The starting design was an antibody Fv, a pair of heavy-chain and light-chain variable domains, modelled against the loops and neighbouring strands of a virion structural protein.

Target sequence: MSLTYSEMIRGQLLTATPTSYYSAPTNASASIQAVTANNPTGAAVVVDLYKVPSGSAADGTTKIASRTVPAGTTVTLFDALNHKLQSGTALFAAGNGCGLNVSGVEYIPE

Starting Fv: VH: QVQLVQSGAEVKKPGASVKVSCKAFGYTFTDDTIHWVRQAPGQGLEWVGWIYPEEGITRYAQKFQGRVTMTRDTSISTAYMELSRLRSDDTAVYYCARERLGGDSLFDSWGQGTMVTVSS VL: DIQMTQSPSSVSASVGDRVTIACQASQYINDYLNWYQQRPGKAPQLLIYKASSLESGVPSRFSGSGSGTDFTLTINSLQPEDFATYYCQQLFSASLTFGGGTKLEIK

Predicted starting complex, target first:
């Protein structure tokens, strides 16, 4: 088994539509350690993050964090911290105009 | 229906301070950012700053840094703007305006305005 | 700060006319541009957001266009209630700024 620190989502510009930006690799699992959203715009934006197993959709049953990011600020999505993703589970996000960064750990068994 | 009701007109001397209130009705006060915008007589609109009531976080236009303080009292759904060291060119109508969360629109609801007159 | 320049500063027109108002940003703002209408003695009202999207309840004779730095508000077939002052406003940066306004007067 090996453990790798991962930039699961690297400085991603979000749109209003929930979109997949990361999937845990084949034969790997992942753990979310840090999630920040920056809003450089002049209006507050709600940023949503979804943990979506293979075959599921980004909806209310898969939403793991939702937070208002005031204009010109950066916040942590606290509710997403320490969530585990099994192989093929995806992270979807929405938050028009915001930058999202997610880092964590990937575990690859032998 | 959303309503923002502001405190009454103020007359001040140069060097004084003024505190304008904005009481919110018809929505969850802590959900939405409150902006302050002023308009001198016969002039255009000028953004002063905003407060996000849930967290108490503020941002001010550079022109007002050091002279403006925005606060709120969530128990009475009221936002405040205090402007200090008043000058004659601070004479204006001061509006509060709501930015509804989750939309691209700004300032969907406005207070009636508070006239602040600064004269010696 | 991003400077917003409106032109013309005033325009005279008749009921039924088509009027075009311009707004220019001092730097690229994508489509982060709103338009407001302010009738005499009243607070401003939102007309257009995201450069071209009509706010709910706004008549279809109003339209917005543009992106980047150059934006236009068009009013087709002016009505008596359209005689007001119009402001553009950018929300691309966290330091919000308005244009200087365009006063639309009855000829």
């Amino acid at each position: 088994m090996s453990l790798t620190y991962s930039e699961m989502i690297r400085g991603q510009l979000l749109t209003a539509t929930p979109t997949s930006y990361y999937s845990a690799p084949t034969n790997a699992s992942a753990s979310i350690q840090a999630v920040t959203a920056n809003n450089p715009t002049g209006a507050a934006v709600v940023v949503d993050l979804y943990k979506v197993p293979s075959g599921s959709a980004a909806d209310g049953t898969t939403k793991i964090a939702s937070r208002t990011v005031p204009a010109g600020t950066t916040v942590t999505l606290f509710d997403a911290l320490n969530h585990k993703l099994q192989s093929g589970t995806a992270l979807f996000a929405a938050g028009n105009g915001c930058g999202l960064n997610v880092s964590g750990v990937e575990y690859i068994p032998e | 229906q959303v309503q923002l009701v502001q405190s009454g007109a103020e007359v001040k001397k140069p060097g004084a301070s003024v505190k304008v209130s904005c009481k919110a009705f018809g929505y969850t006060f802590t959900d939405d950012t409150i902006h302050w915008v002023r308009q001198a007589p016969g002039q255009g609109l000028e953004w002063v700053g905003w407060i996000y009531p849930e967290e108490g976080i503020t941002r001010y236009a550079q022109k007002f840094q050091g002279r403006v303080t925005m606060t709120r009292d969530t128990s009475i759904s009221t936002a405040y703007m205090e402007l200090s060291r008043l000058r004659s060119d601070d004479t204006a109508v001061y509006y509060c305006a709501r930015e509804r969360l989750g939309g691209d629109s700004l300032f969907d609801s406005w207070g009636q305005g508070t006239m602040v007159t600064v004269s010696s | 700060d991003i400077q917003m320049t409106q032109s013309p500063s005033s325009v005279s027109a008749s009921v039924g006319d088509r009027v075009t108002i311009a707004c220019q940003a001092s730097q690229y703002i994508n489509d982060y541009l709103n338009w407001y209408q302010q009738r005499p003695g009243k607070a401003p009202q939102l007309l257009i957001y995201k450069a071209s999207s009509l706010e709910s309840g706004v008549p279809s004779r109003f339209s917005g266009s543009g992106s980047g730095t150059d934006f236009t508000l068009t009013i087709n077939s002016l009505q008596p209630e359209d005689f007001a002052t119009y402001y553009c406003q950018q929300l691309f940066s966290a330091s919000l700024t308005f244009g200087g306004g365009t006063k639309l007067e009855i000829k």

Every structure and every effect on binding described here came from a prediction model, with nothing measured in the lab. Residues are numbered sequentially along each chain, rather than by an antibody scheme.

The Fv gathered around the target loop running from P40 to A44. Light-chain Y32 lay against target T41, while light-chain L91 and L96 met G42, with L91 also making a backbone-to-backbone hydrogen bond there. Heavy-chain E99 and L106 flanked target A43, and E99 hydrogen-bonded to the backbone of A44.

The heavy chain also covered an adjacent stretch. Its W50 rested on target P70 and A71, its Y52 on T68 and P70, and its L101 on V46 and T68. Heavy-chain E55 formed a salt bridge with target R67, and heavy-chain R59 hydrogen-bonded to the backbone of G72.

Round 1 tried heavy-chain Y52N, which came out behind the starting design in the prediction. The tyrosine, in CDR-H2, had lain against target T68 and P70, and with asparagine the model could not place the Fv with confidence. Aromatic rings pair well with proline, so a small polar amide was probably a poor substitute. The starting design remained the template, the best design so far and the basis for the next swap.

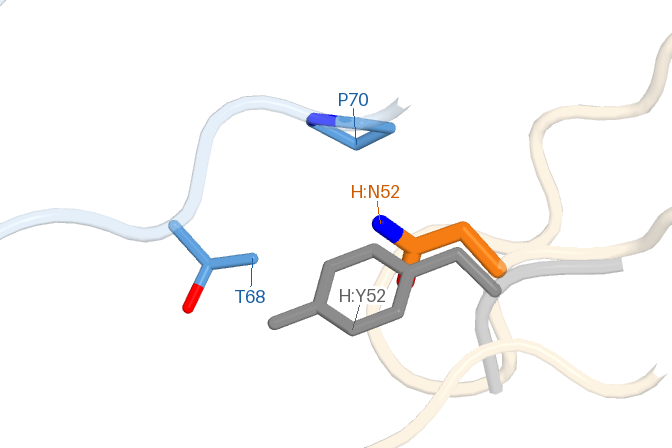
Heavy-chain Y52N is laid onto the template's pose, with the old side chain in gray, the new one in orange, and target T68 and P70 in blue. In every panel, a dashed line is a polar contact in that particular model; the description keeps to bonds found in a majority of the models.

In round 2, heavy-chain Y52T was also predicted to bind more weakly, and it gave no reliable binding arrangement. Threonine keeps a hydroxyl but has no flat face to spread across target T68 and P70. Together, the two swaps suggested that tyrosine's ring and reach mattered here.

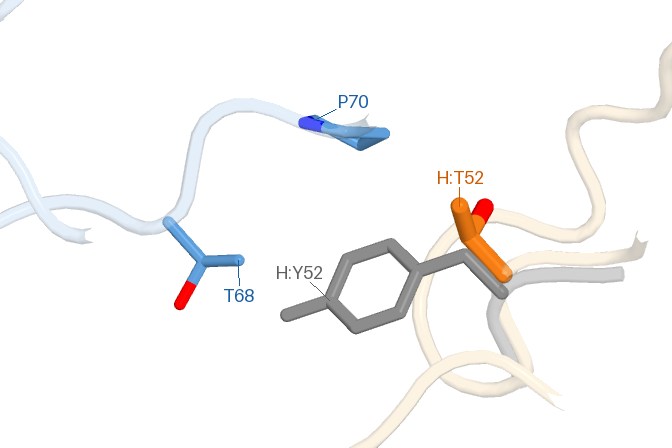
Heavy-chain Y52T is overlaid on the template's pose beside target T68 and P70.

Heavy-chain L106V, in round 3, was computed to be unfavorable. This CDR-H3 leucine had touched target A43, and the valine version left the docking uncertain. Valine is still hydrophobic but is a carbon shorter, which may matter when the partner offers only a methyl group.

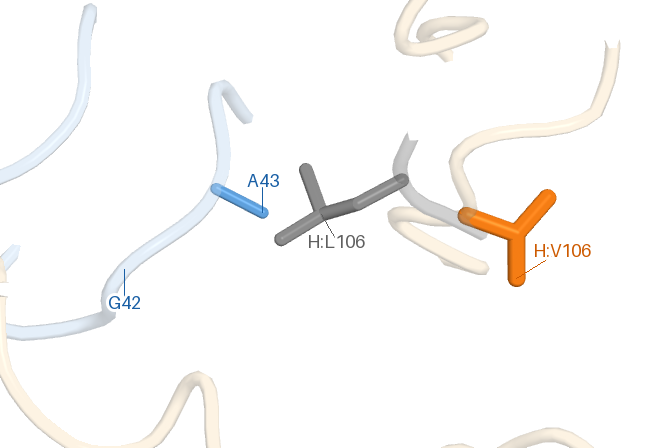
Heavy-chain L106V is shown with target G42 and A43.

Round 4 brought light-chain A94T, which was less likely to bind, by the model. The CDR-L3 alanine had only grazed target P40, T41, G42, A71 and G72, where two loops come together. A branched threonine may have crowded that spot, though the variant's placement was too doubtful to show it.

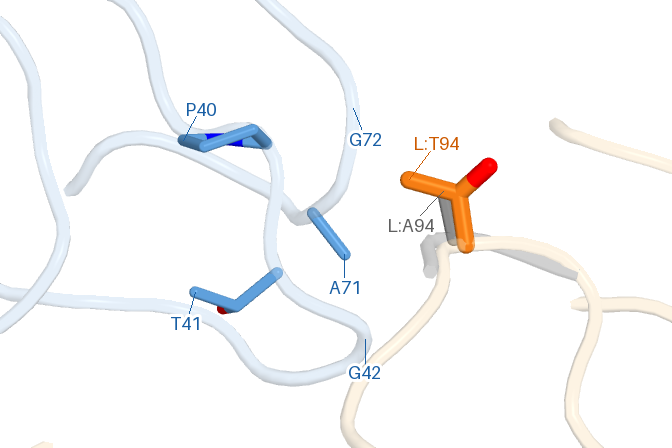
Light-chain A94T appears among target P40, T41, G42, A71 and G72.

With light-chain Y32T, round 5 fell behind the template in the prediction. The CDR-L1 tyrosine had leaned on target T41, and no dependable complex emerged without it. The much smaller threonine probably could not cover the same surface.

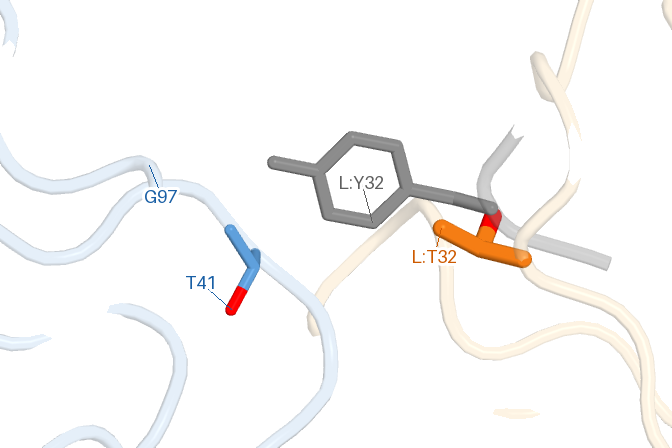
Light-chain Y32T is drawn near target T41 and G97.

Round 6 tested light-chain Y32R, and predicted binding was again weaker. Arginine has plenty of length to reach target T41, yet the model was still unsure how the Fv sat. Reach alone therefore seemed insufficient, and a firm, uncharged ring may suit this site better than a flexible, charged chain.

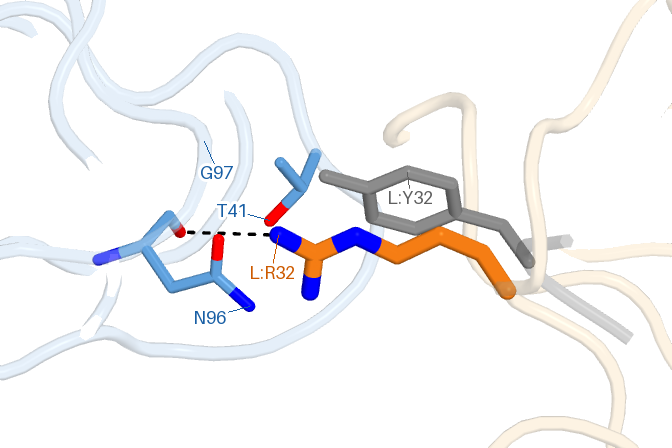
Light-chain Y32R is shown alongside target T41, N96 and G97.

The swap in round 7, heavy-chain T33R, was computed to be unfavorable. The CDR-H1 threonine had made only glancing contact with target A44, and the arginine variant could not be docked convincingly. A long, charged side chain may have been hard to accommodate beside that small nonpolar residue.

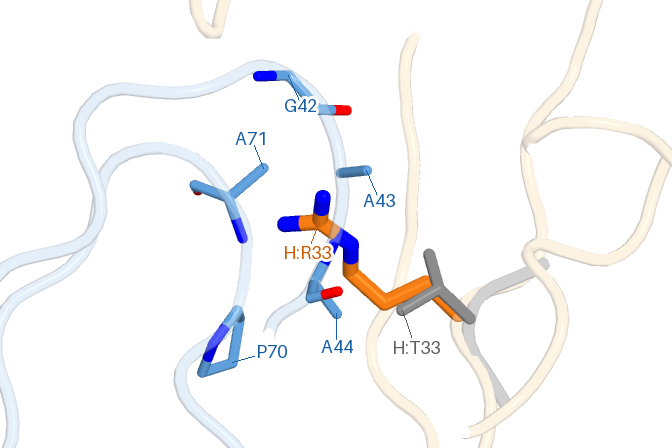
Heavy-chain T33R is superimposed on the template's pose with target G42, A43, A44, P70 and A71.

Round 8 introduced heavy-chain G102K, which the model rated less likely to bind. This CDR-H3 glycine had no consistent contact with the target and the variant had no trustworthy placement, so contacts did not explain the result. Glycine may have allowed a loop shape that lysine resists. The starting design was still the template.

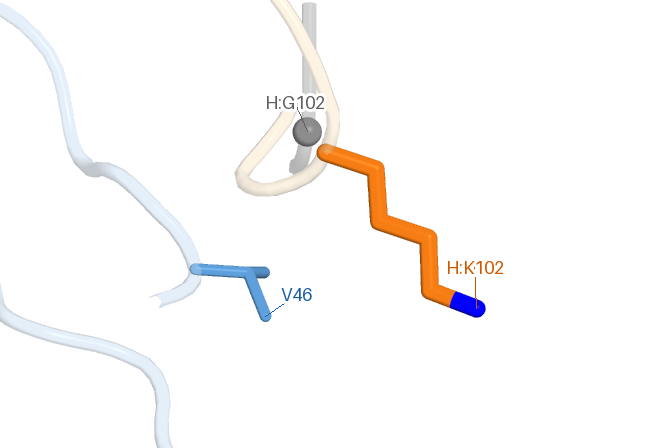
Heavy-chain G102K is laid onto the template's pose near target V46.

Round 9 tried light-chain L91Y, which came out far ahead in the prediction. The CDR-L3 tyrosine kept leucine's contact and backbone hydrogen bond with target G42, and extended onto A43. Glycine and alanine leave a loop's backbone exposed, and a broad ring plausibly covered that low surface better than a branched leucine. This variant became the template.

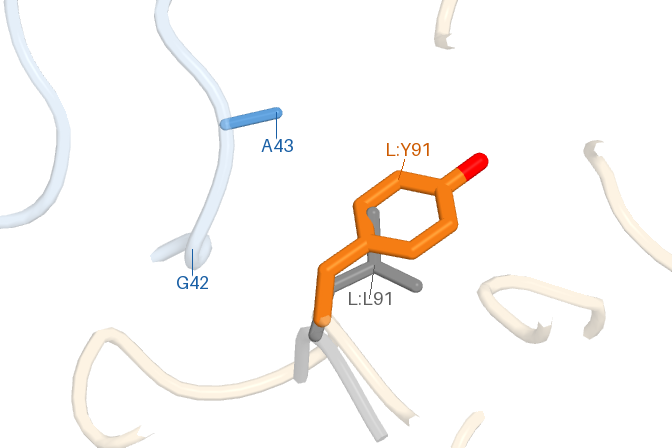
Light-chain L91Y is drawn with target G42 and A43.

Heavy-chain E55Q, in round 10, was predicted to bind more weakly than the new template. The CDR-H2 salt bridge to target R67 dwindled to a faint touch, and heavy-chain I57 lost a contact it made with target P70 in the template. Glutamine is about the size of glutamate but neutral, which pointed to the negative charge as the useful feature. E55 stayed.

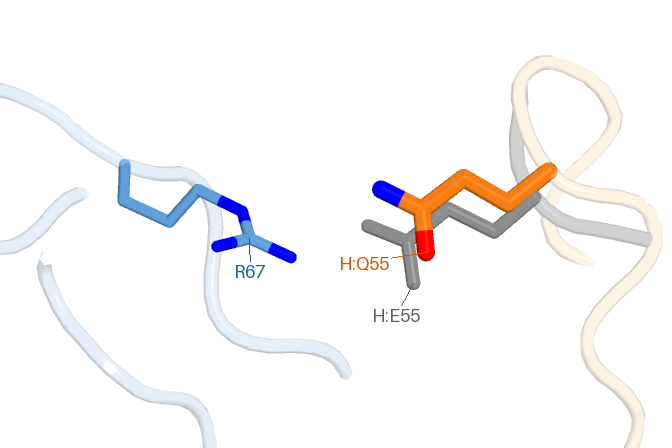
Heavy-chain E55Q is shown with target R67.

In round 11, light-chain F92D landed far behind in the prediction. The CDR-L3 phenylalanine had merely skimmed target P40, T41 and G42, yet with aspartate the model lost confidence in the complex. Such light contacts did not account for so large a drop, which could have reflected either the new charge or the missing ring.

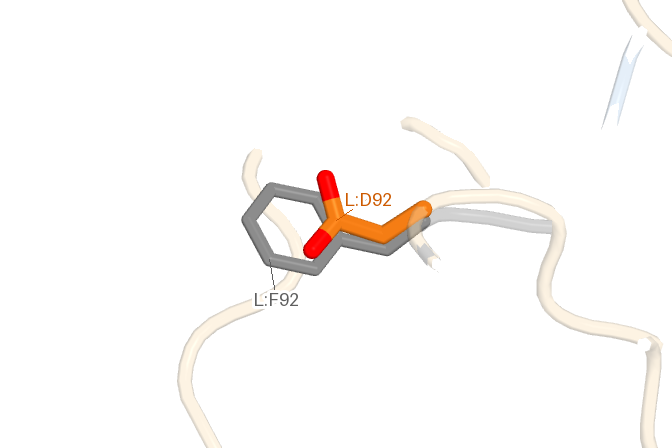
Light-chain F92D is overlaid on the template's pose, with no target residue close enough to draw.

Round 12 tested light-chain F92Q, and it too was computed to be strongly unfavorable, with no dependable docking. Because glutamine is neutral, charge alone was unlikely to explain both results. The ring may instead have helped hold CDR-L3 in shape against the target loop. The template kept F92.

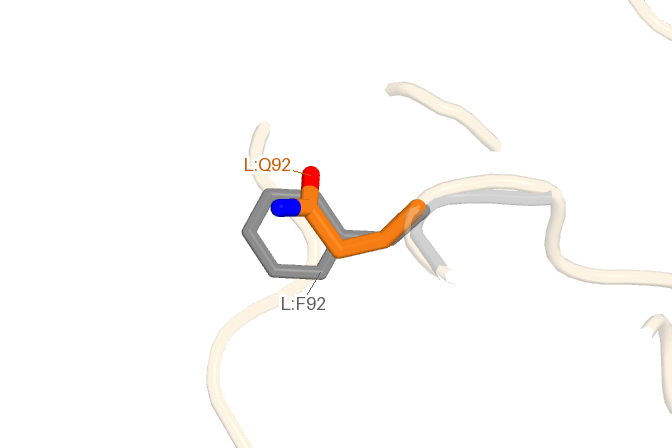
Light-chain F92Q is set onto the template's pose, with no target residue within drawing range.

Heavy-chain L101V, the swap in round 13, was predicted to bind more tightly. In the template, this CDR-H3 leucine rested on target V46, whereas valine sat against A44 and T68. Heavy-chain Y52 also gained a hydrogen bond to target T68. The compact side chain may have nestled more easily between the target's loop and strand, and it joined light-chain L91Y in the template.

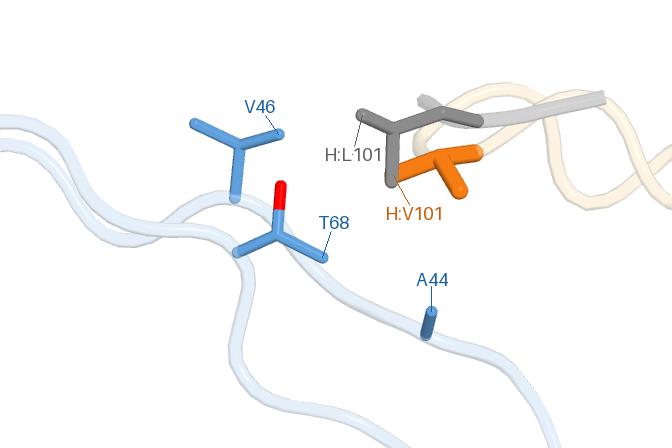
Heavy-chain L101V appears with target A44, V46 and T68.

Round 14 brought heavy-chain T33I, which made the Fv more likely to bind, by the model. Where threonine had only brushed target A44, isoleucine settled against it. Heavy-chain W50 picked up a contact with target T73, although the hydrogen bond from heavy-chain Y52 to target T68 disappeared. Set beside the arginine result, this suggested that the position favored modest, nonpolar bulk next to alanine's methyl group. The swap was carried forward.

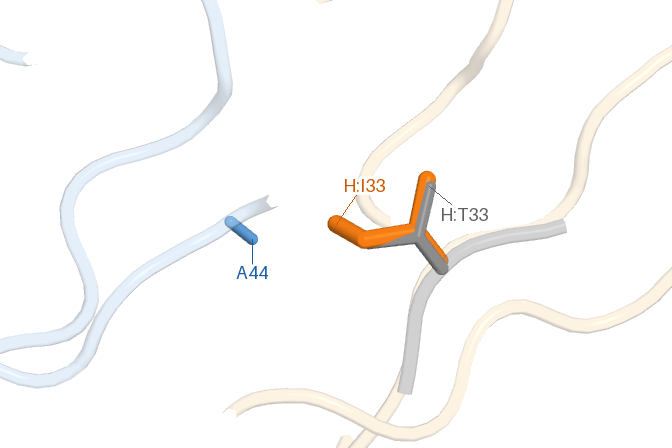
Heavy-chain T33I is shown beside target A44.

In round 15, light-chain F92Y came out about level with the template in the prediction. Like phenylalanine, tyrosine only skimmed target P40, T41 and G42. That fitted the idea that the ring mattered while an added hydroxyl contributed little, and the template was left unchanged.

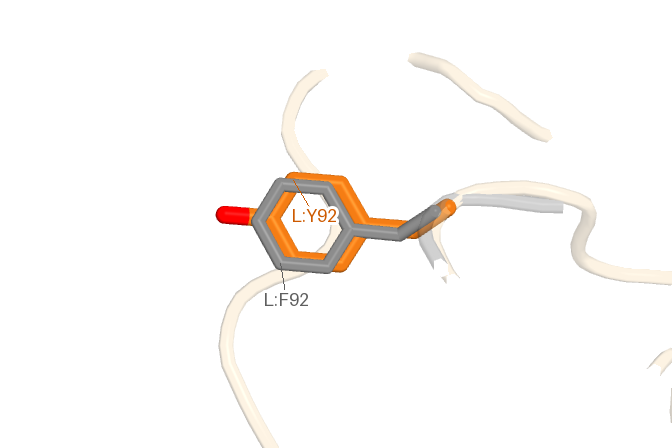
Light-chain F92Y is shown with no target residue near enough to include.

The best design overall was the one from round 14, carrying heavy-chain T33I/L101V and light-chain L91Y. It came out far ahead of the starting design in the prediction, with a confidently modelled interface.

Final Fv: VH: QVQLVQSGAEVKKPGASVKVSCKAFGYTFTDDIIHWVRQAPGQGLEWVGWIYPEEGITRYAQKFQGRVTMTRDTSISTAYMELSRLRSDDTAVYYCARERVGGDSLFDSWGQGTMVTVSS VL: DIQMTQSPSSVSASVGDRVTIACQASQYINDYLNWYQQRPGKAPQLLIYKASSLESGVPSRFSGSGSGTDFTLTINSLQPEDFATYYCQQYFSASLTFGGGTKLEIK

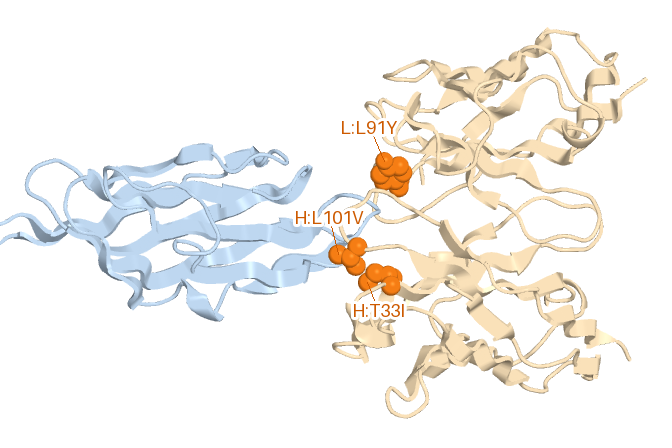
The whole final complex shows the target in pale blue and the binder in pale orange, with heavy-chain T33I/L101V and light-chain L91Y as orange spheres.

The predictions favored a binder that closely wrapped the small residues of the target's T41 to A44 loop. In the light chain, that meant tyrosines at 32 and 91 and an aromatic ring at 92, with the backbones of Y91 and S93 hydrogen-bonding to target G42. In the heavy chain, it meant nonpolar side chains sized to each spot: isoleucine at 33 and valine at 101 against target A44, and the longer leucine at 106 against A43. Along the target's R67 to T73 stretch, the model preferred tyrosine at heavy-chain 52 and a negative charge at heavy-chain 55. Heavy-chain W50, I57, R59 and E99 and light-chain L96 also formed part of the interface, but were never varied.

The changes to avoid, by these predictions, were trading the rings at heavy-chain 52 or light-chain 32 and 92 for non-aromatic polar or charged side chains, neutralizing heavy-chain E55, and shortening heavy-chain L106. The model also disfavored long, positive side chains at heavy-chain 33 and 102, and preferred to keep heavy-chain G102 and light-chain A94 small.